# Mutating a minibinder against ribosome-binding factor A

The target was ribosome-binding factor A from a Clostridiales bacterium.

Target sequence: MAQYRQNRIAEEIKKNLDKIIREEIRDPRVTGTFSITRVEPTKDLRYAKVYVSALEEDKLEEMVKALKGAAGLLRRELGHAINLRFTPELQFIADRNIAYGMHIAGVLKQVLGDETHDKQEESQ

Starting binder sequence: SERLRKFKEFLEKQLNEISELFQEFMERKEKYSEKLVEEISDDYNFWRDMKEAQIDDTEEMIEEEESQ

The predicted pose of the binder on its target:
């Protein structure tokens, strides 16, 4: 029961925040290529972690900084949209999955092209 | 407009490209230490699961937007 309500609240925040950010934030650092990938509210609903991803990895940190600067505005608009008695404080976090994918690709390309890989095993 | 669809297409492209590299790596796994194969496989599988979830979430957001 408590878990179901927490999951429902998380999905409502995710959907409404995505729309609110696109409609209300004019900061050029917040590009239209973002996605909210996960929302994790605390059990007492004082805070909600909001994970953000973007197509341009090199712009993700600046986008998250802009969202952090707008957190008060976004919290206020979220409270109007969801009708919660207490609207959680929003903590924006960069979701580095795209960058992690590039890292994995880099390691794979290096290993596939590197013929000296076996030297480390032989050296003890 | 179709910003979320372009984002989803990028995610799918990344998933496919890295999965092809991983498959090529696994076809040659006998050239590498068991420890290296395990470490890369763990990283890839963890990343892949998160990427697939991200793609599913993006599709859900597209459906919600188009239902307005």
């Amino acid at each position: 029961m408590a878990q179901y309500r927490q999951n429902r609240i998380a999905e409502e925040i995710k959907k409404n925040l995505d729309k609110i950010i696109r409609e209300e934030i004019r900061d050029p650092r917040v590009t239209g290529t973002f996605s909210i990938t996960r929302v994790e509210p605390t059990k007492d609903l004082r805070y909600a972690k909001v994970y953000v991803s973007a197509l341009e990895e090199d712009k993700l940190e600046e986008m998250v900084k802009a969202l952090k600067g707008a957190a008060g505005l976004l919290r206020r608009e979220l409270g109007h949209a969801i009708n919660l008695r207490f609207t959680p404080e929003l903590q924006f976090i960069a979701d580095r999955n795209i960058a992690y994918g590039m890292h994995i690709a880099g390691v794979l390309k290096q290993v596939l092209g590197d013929e000296t890989h076996d030297k480390q095993e032989e050296s003890q | 407009s179709e910003r979320l669809r372009k984002f989803k297409e990028f995610l799918e492209k990344q998933l496919n490209e890295i999965s092809e590299l991983f498959q090529e790596f696994m076809e040659r796994k006998e050239k590498y230490s068991e420890k290296l194969v395990e470490e890369i496989s763990d990283d890839y599988n963890f990343w892949r699961d998160m990427k697939e979830a991200q793609i599913d979430d993006t599709e859900e957001m597209i459906e919600e937007e188009e239902s307005q």

All structures and outcomes here were computed, not measured.

## Aspartate 57 to serine

Mutating binder aspartate 57 to serine was a predicted gain for binding. Asp57, in helix 2, had formed a salt bridge with target Lys14, whereas serine hydrogen-bonded to the backbone of target Ile36. A small hydroxyl side chain may suit this strand better than a charge does. Binder Glu60 also lost a like-charge contact with target Glu11, although binder Glu65 lost its salt bridge to target Arg22. This variant became the template, the design on which further mutations were made.

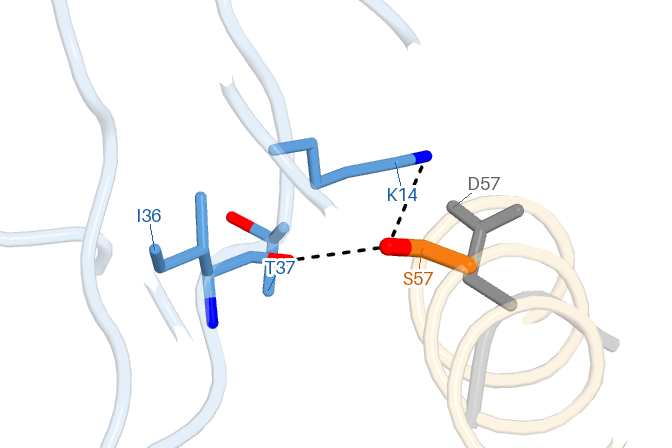
Aspartate 57 to serine, with the old side chain gray, the new one orange, and target Lys14, Ile36 and Thr37 blue. In every panel, a dashed line is a polar contact in that particular model; the text counts only contacts that most of the models share.

## Glutamate 24 to isoleucine

For the glutamate 24 to isoleucine variant, predicted affinity stayed about level with the template. Both side chains rested against target Leu112 from helix 1, so greater hydrophobicity apparently added little there. The template kept Glu24.

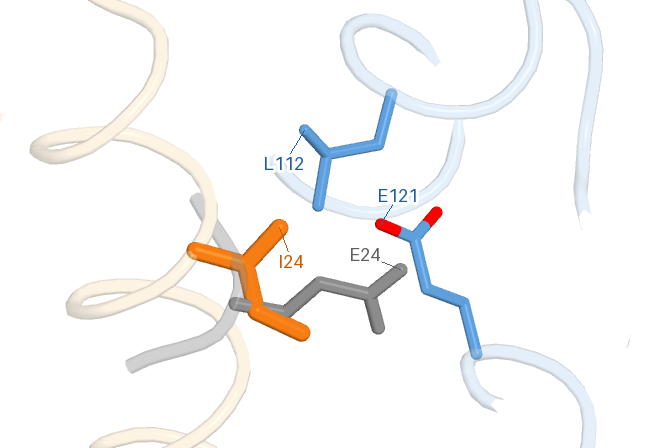
Glutamate 24 to isoleucine, with target Leu112 and Glu121.

## Isoleucine 18 to histidine and isoleucine 40 to aspartate

The variant combining isoleucine 18 to histidine with isoleucine 40 to aspartate was predicted to bind far worse. Binder Ile18 had lain against Gly101 and Ala105 of a target helix, and binder Ile40 against its Val107. No reliable pose emerged. Polar groups plausibly suited this nonpolar surface poorly, but neither mutation could be blamed alone, and both were dropped.

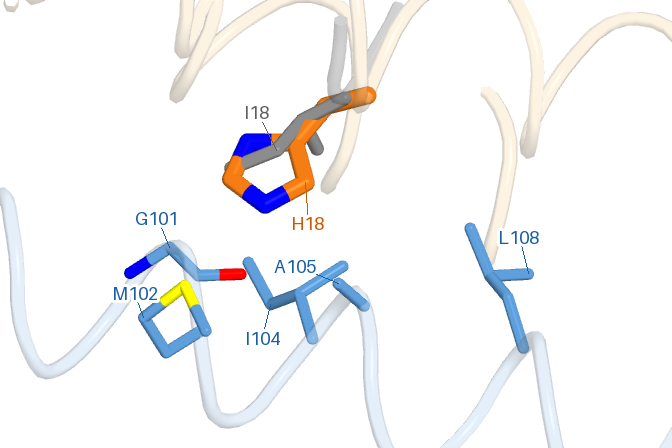
Isoleucine 18 to histidine, with target Gly101, Ile104 and Ala105.

## Methionine 50 to valine

Methionine 50 to valine, in binder helix 2, left modelled binding essentially as it was. Methionine had only grazed target Arg38 and Asn97. Valine settled against Asn97, but that contact brought no evident benefit, and the template was unchanged.

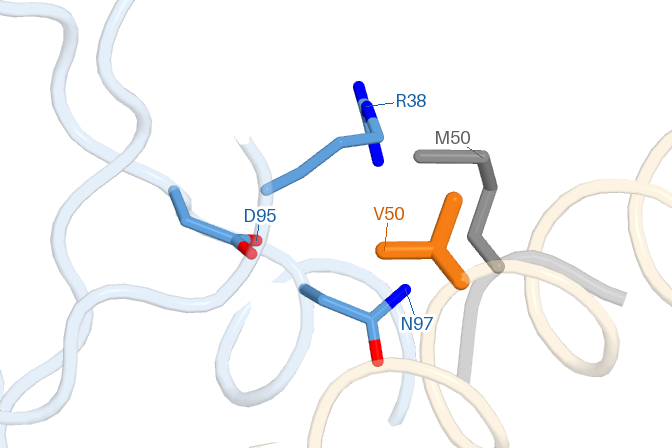
Methionine 50 to valine, with target Arg38, Asp95 and Asn97.

## Isoleucine 18 to tyrosine and leucine 36 to methionine

With isoleucine 18 to tyrosine and leucine 36 to methionine applied, predicted binding was greatly reduced. The binder could not be placed with confidence. Its Leu36 had made no steady target contact, which pointed suspicion at position 18, where a bulky ring might not fit against target Gly101 and Ala105. Both variants replacing Ile18 fared badly, though neither isolated it. The pair was discarded.

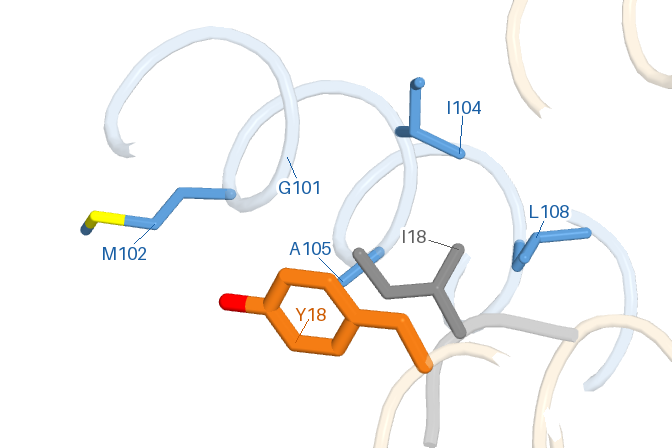
Isoleucine 18 to tyrosine, with target Gly101, Ala105 and Leu108.

## Aspartate 43 to alanine

Computed affinity following aspartate 43 to alanine turned out about unchanged. Asp43, in binder helix 2, had touched and hydrogen-bonded to target Tyr100, while alanine scarcely reached it. The bond seemed dispensable, perhaps because water can satisfy the same groups. The template retained Asp43.

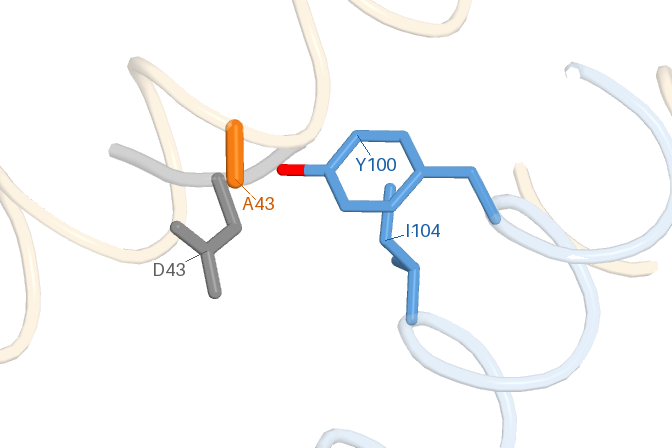
Aspartate 43 to alanine, with target Tyr100 and Ile104.

## Tyrosine 32 to phenylalanine

Tyrosine 32 to phenylalanine was a non-event for predicted binding. From the binder's loop, either ring leaned on target Val111, suggesting that the hydroxyl contributed little. The mutation was not carried forward.

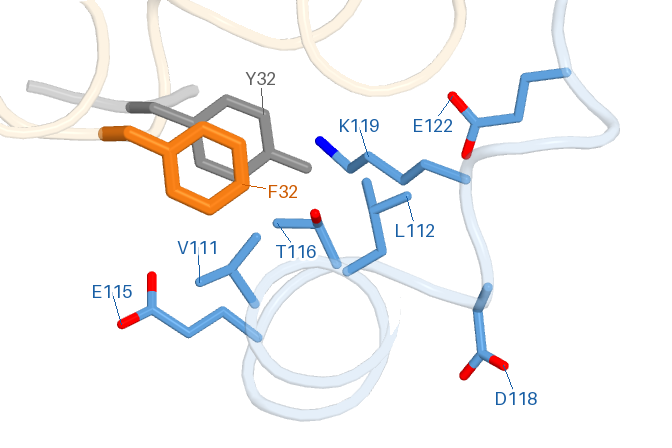
Tyrosine 32 to phenylalanine, with target Val111, Leu112 and Glu115.

## Methionine 50 to asparagine and alanine 53 to glutamate

For the variant with methionine 50 to asparagine and alanine 53 to glutamate, predicted affinity rose sharply. In binder helix 2, Ala53 had lacked a steady partner, but Glu53 formed a salt bridge with Arg38 on a target strand. Asn50, like methionine, only brushed target Arg38 and Asn97. Elsewhere, binder Arg3 gained a salt bridge to target Asp18. Pairing with Arg38 was the likeliest explanation, although Glu53 was never tested alone. Both mutations entered the template.

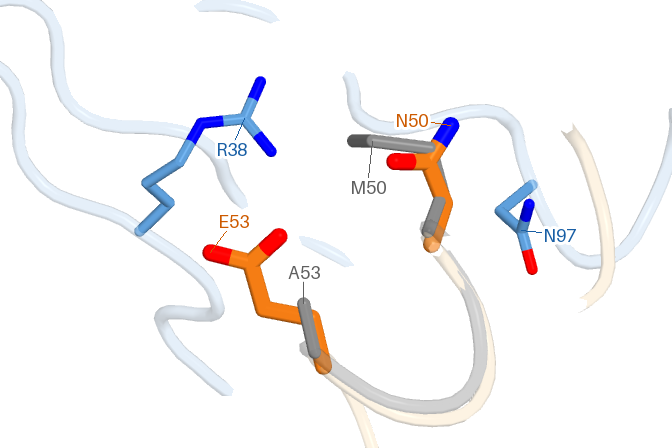
Methionine 50 to asparagine and alanine 53 to glutamate, with target Arg38 and Asn97.

## Glutamine 14 to tyrosine and tryptophan 47 to phenylalanine

The variant carrying glutamine 14 to tyrosine and tryptophan 47 to phenylalanine bound far worse in the prediction. Binder Gln14 had hydrogen-bonded to the backbone of target Ile98. Binder Trp47 had hydrogen-bonded to target Asn97 and covered Tyr100, Gly101 and Ile104 of the same helix. Phenylalanine lacks tryptophan's breadth and ring NH, and tyrosine may not fit where glutamine did. Without a trustworthy pose, either explanation remained conjecture. Neither mutation was kept.

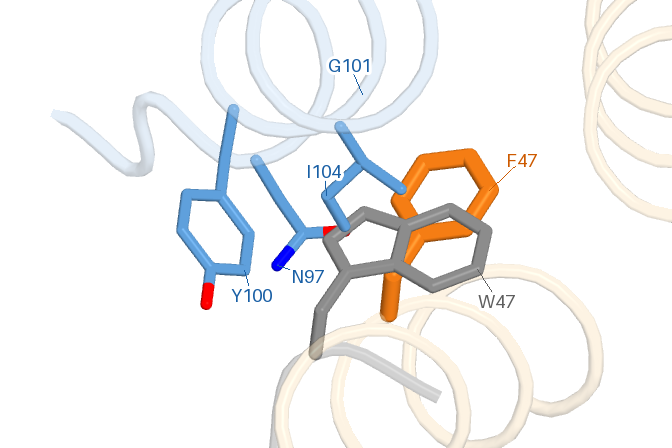
Tryptophan 47 to phenylalanine, with target Asn97, Tyr100, Gly101 and Ile104.

## Lysine 31 to arginine and methionine 61 to leucine

Lysine 31 to arginine and methionine 61 to leucine together strengthened predicted binding. In helix 1, Arg31 gave up the salt bridge that lysine had made with target Glu115. In helix 2, Leu61 kept methionine's contacts with target Lys14 and Asp18 and added Lys15. Binder Thr58 gained a hydrogen bond to target Ser35, while binder Gln54 lost one to target Ser53. Leucine may fit well against the lysines' hydrocarbon stems, but the credit could not be divided. Both mutations joined the template.

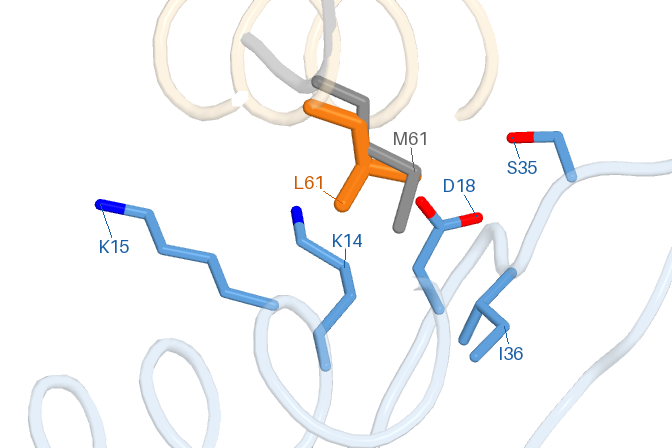
Methionine 61 to leucine, with target Lys14, Lys15 and Asp18.

## Leucine 4 to glutamate and leucine 11 to phenylalanine

With leucine 4 to glutamate and leucine 11 to phenylalanine applied in helix 1, expected binding was much reduced. Leu4 had lightly touched target Phe34 and Ser35, whereas Glu4 put a negative charge near target Asp18. Phe11 met target Ile98 as leucine had, and binder Thr58 lost its hydrogen bond to target Ser35. Repulsion, the missing Leu4 or the larger ring could each have contributed. The template stayed as it was.

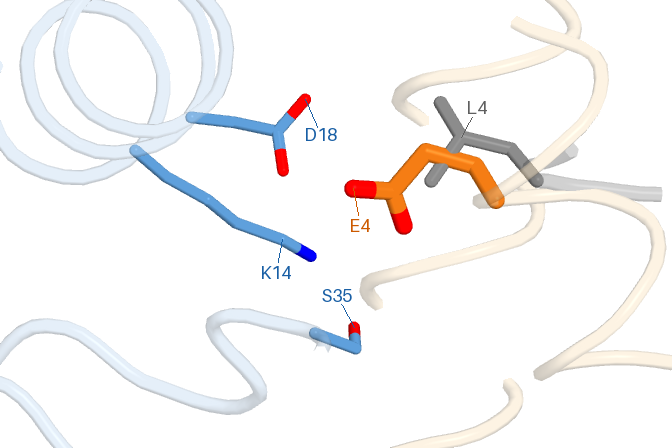
Leucine 4 to glutamate, with the old binder laid onto the new pose beside target Lys14, Asp18 and Ser35.

## Arginine 28 to histidine and glutamate 65 to aspartate

Modelled affinity following arginine 28 to histidine and glutamate 65 to aspartate turned out much the same. His28 lost arginine's faint contacts with target Leu112 and Glu115. Asp65 no longer sat close to target Asp18 and preserved the salt bridge with target Arg22, so either acid seemed adequate. Neither mutation was adopted.

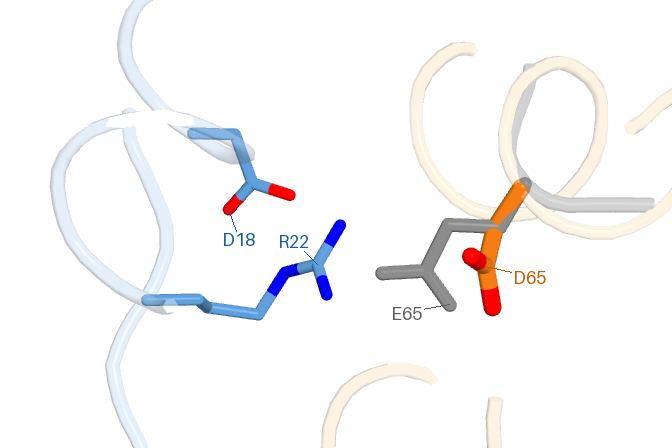
Glutamate 65 to aspartate, with target Asp18 and Arg22.

## Leucine 21 to isoleucine and phenylalanine 46 to methionine

Leucine 21 to isoleucine with phenylalanine 46 to methionine made little difference to predicted binding. Ile21, in helix 1, still met target Leu108 and Lys109 but no longer Ala105. Met46, in helix 2, lost a marginal contact with target Tyr100. These small packing changes appeared tolerable, and the template was retained.

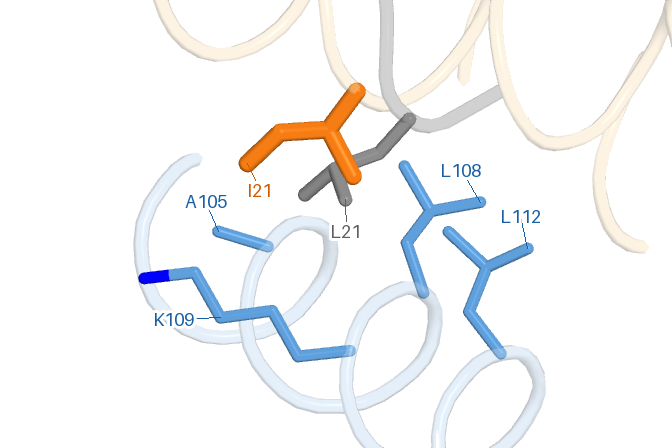
Leucine 21 to isoleucine, with target Ala105, Leu108 and Lys109.

## Leucine 4 to serine

For the leucine 4 to serine variant, predicted affinity fell steeply. Serine made no lasting target contact, binder Thr58 again lost its bond to target Ser35, and binder Leu61 parted from target Lys15. Leucine's own light contacts did not explain so large an effect. Since both variants with a polar residue here fared badly, a hydrophobic side chain may help seat the neighboring interface. Leu4 stayed.

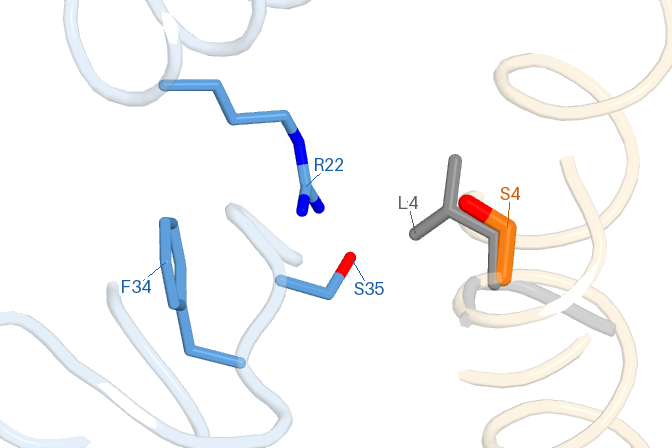
Leucine 4 to serine, with target Arg22, Phe34 and Ser35.

## Phenylalanine 7 to leucine and phenylalanine 10 to proline

The variant with phenylalanine 7 to leucine and phenylalanine 10 to proline was computed to bind far worse. Binder Phe7 had spanned target Thr33, Ser35, Ser53 and Ala54, and both rings had touched target Leu55 and Ile98. The new pose was too uncertain to interpret. Leucine offers less surface and proline can disrupt a helix, so either could have been responsible. Both were rejected.

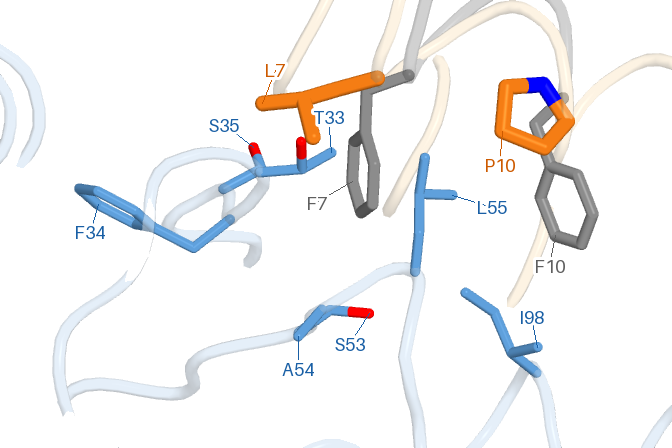
Phenylalanine 7 to leucine and phenylalanine 10 to proline, laid onto the earlier design's pose, with target Thr33, Ser35, Leu55 and Ile98.

## Glutamine 54 to alanine

Glutamine 54 to alanine, in binder helix 2, strengthened modelled binding. Glutamine had contacted target Thr37 and Asn97 and hydrogen-bonded to target Asp95. Alanine kept only the Thr37 contact, but binder Arg3 and Phe7 gained packing against target Phe34, and Phe7 also reached Thr37. The smaller side chain may have let the binder settle more snugly on the strands. This mutation was kept.

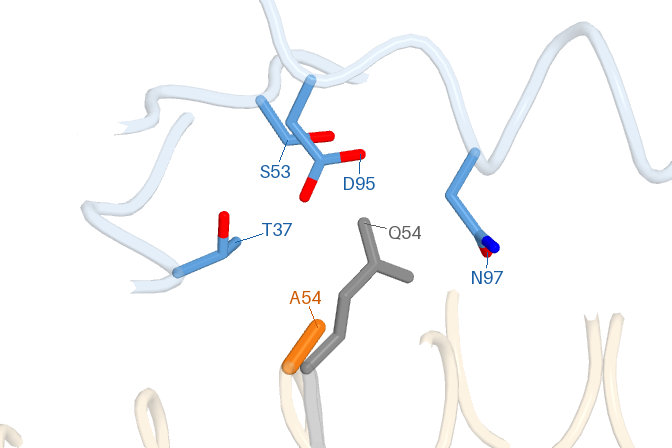
Glutamine 54 to alanine, with target Thr37, Ser53, Asp95 and Asn97.

## The final design

The best design overall was this last variant: SERLRKFKEFLEKQLNEISELFQEFMERKERYSEKLVEEISDDYNFWRDNKEEAIDSTEELIEEEESQ

It carried Arg31, Asn50, Glu53, Ala54, Ser57 and Leu61. It was predicted to bind far better than the starting binder, with a confidently modelled interface.

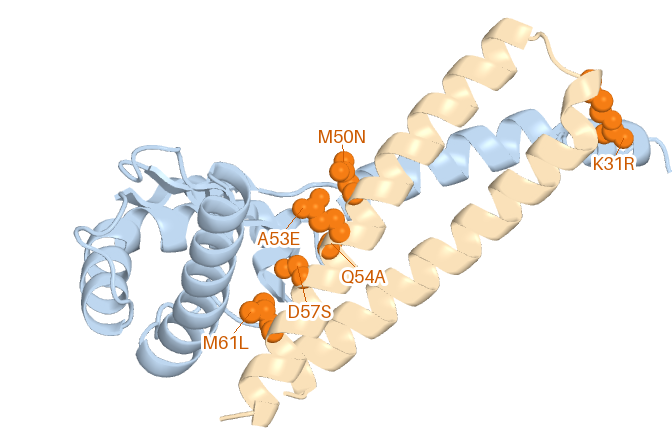
The final complex, with the target pale blue, the binder pale orange and the side chains that differ from the start as orange spheres.

## What the predictions favored

Along the target helix from Asn97 to Leu112, the favored designs offered mostly hydrophobic side chains, including binder Ile18, Leu21, Phe25, Ile40 and Trp47, with hydrogen bonds from Gln14 and Trp47. Binder Phe7 and Phe10 laid aromatic rings around target Leu55 and the adjoining strands. Support for these positions came from contacts and paired mutations, whereas the preference for leucine over serine at binder position 4 was isolated.

In binder helix 2, the predictions favored small residues facing the target strand at Ile36 and Thr37: alanine at 54 and serine at 57. They probably also favored an acid at 53 for target Arg38 and leucine at 61 against target Lys14 and Lys15. Binder positions 24, 32, 43 and 50 each tolerated a single mutation without benefit.

The changes to avoid were polar residues at binder position 4 and, on paired evidence only, polar or bulky residues at 18, a charge at 40, tyrosine at 14, smaller side chains at 7 or 47, and proline at 10.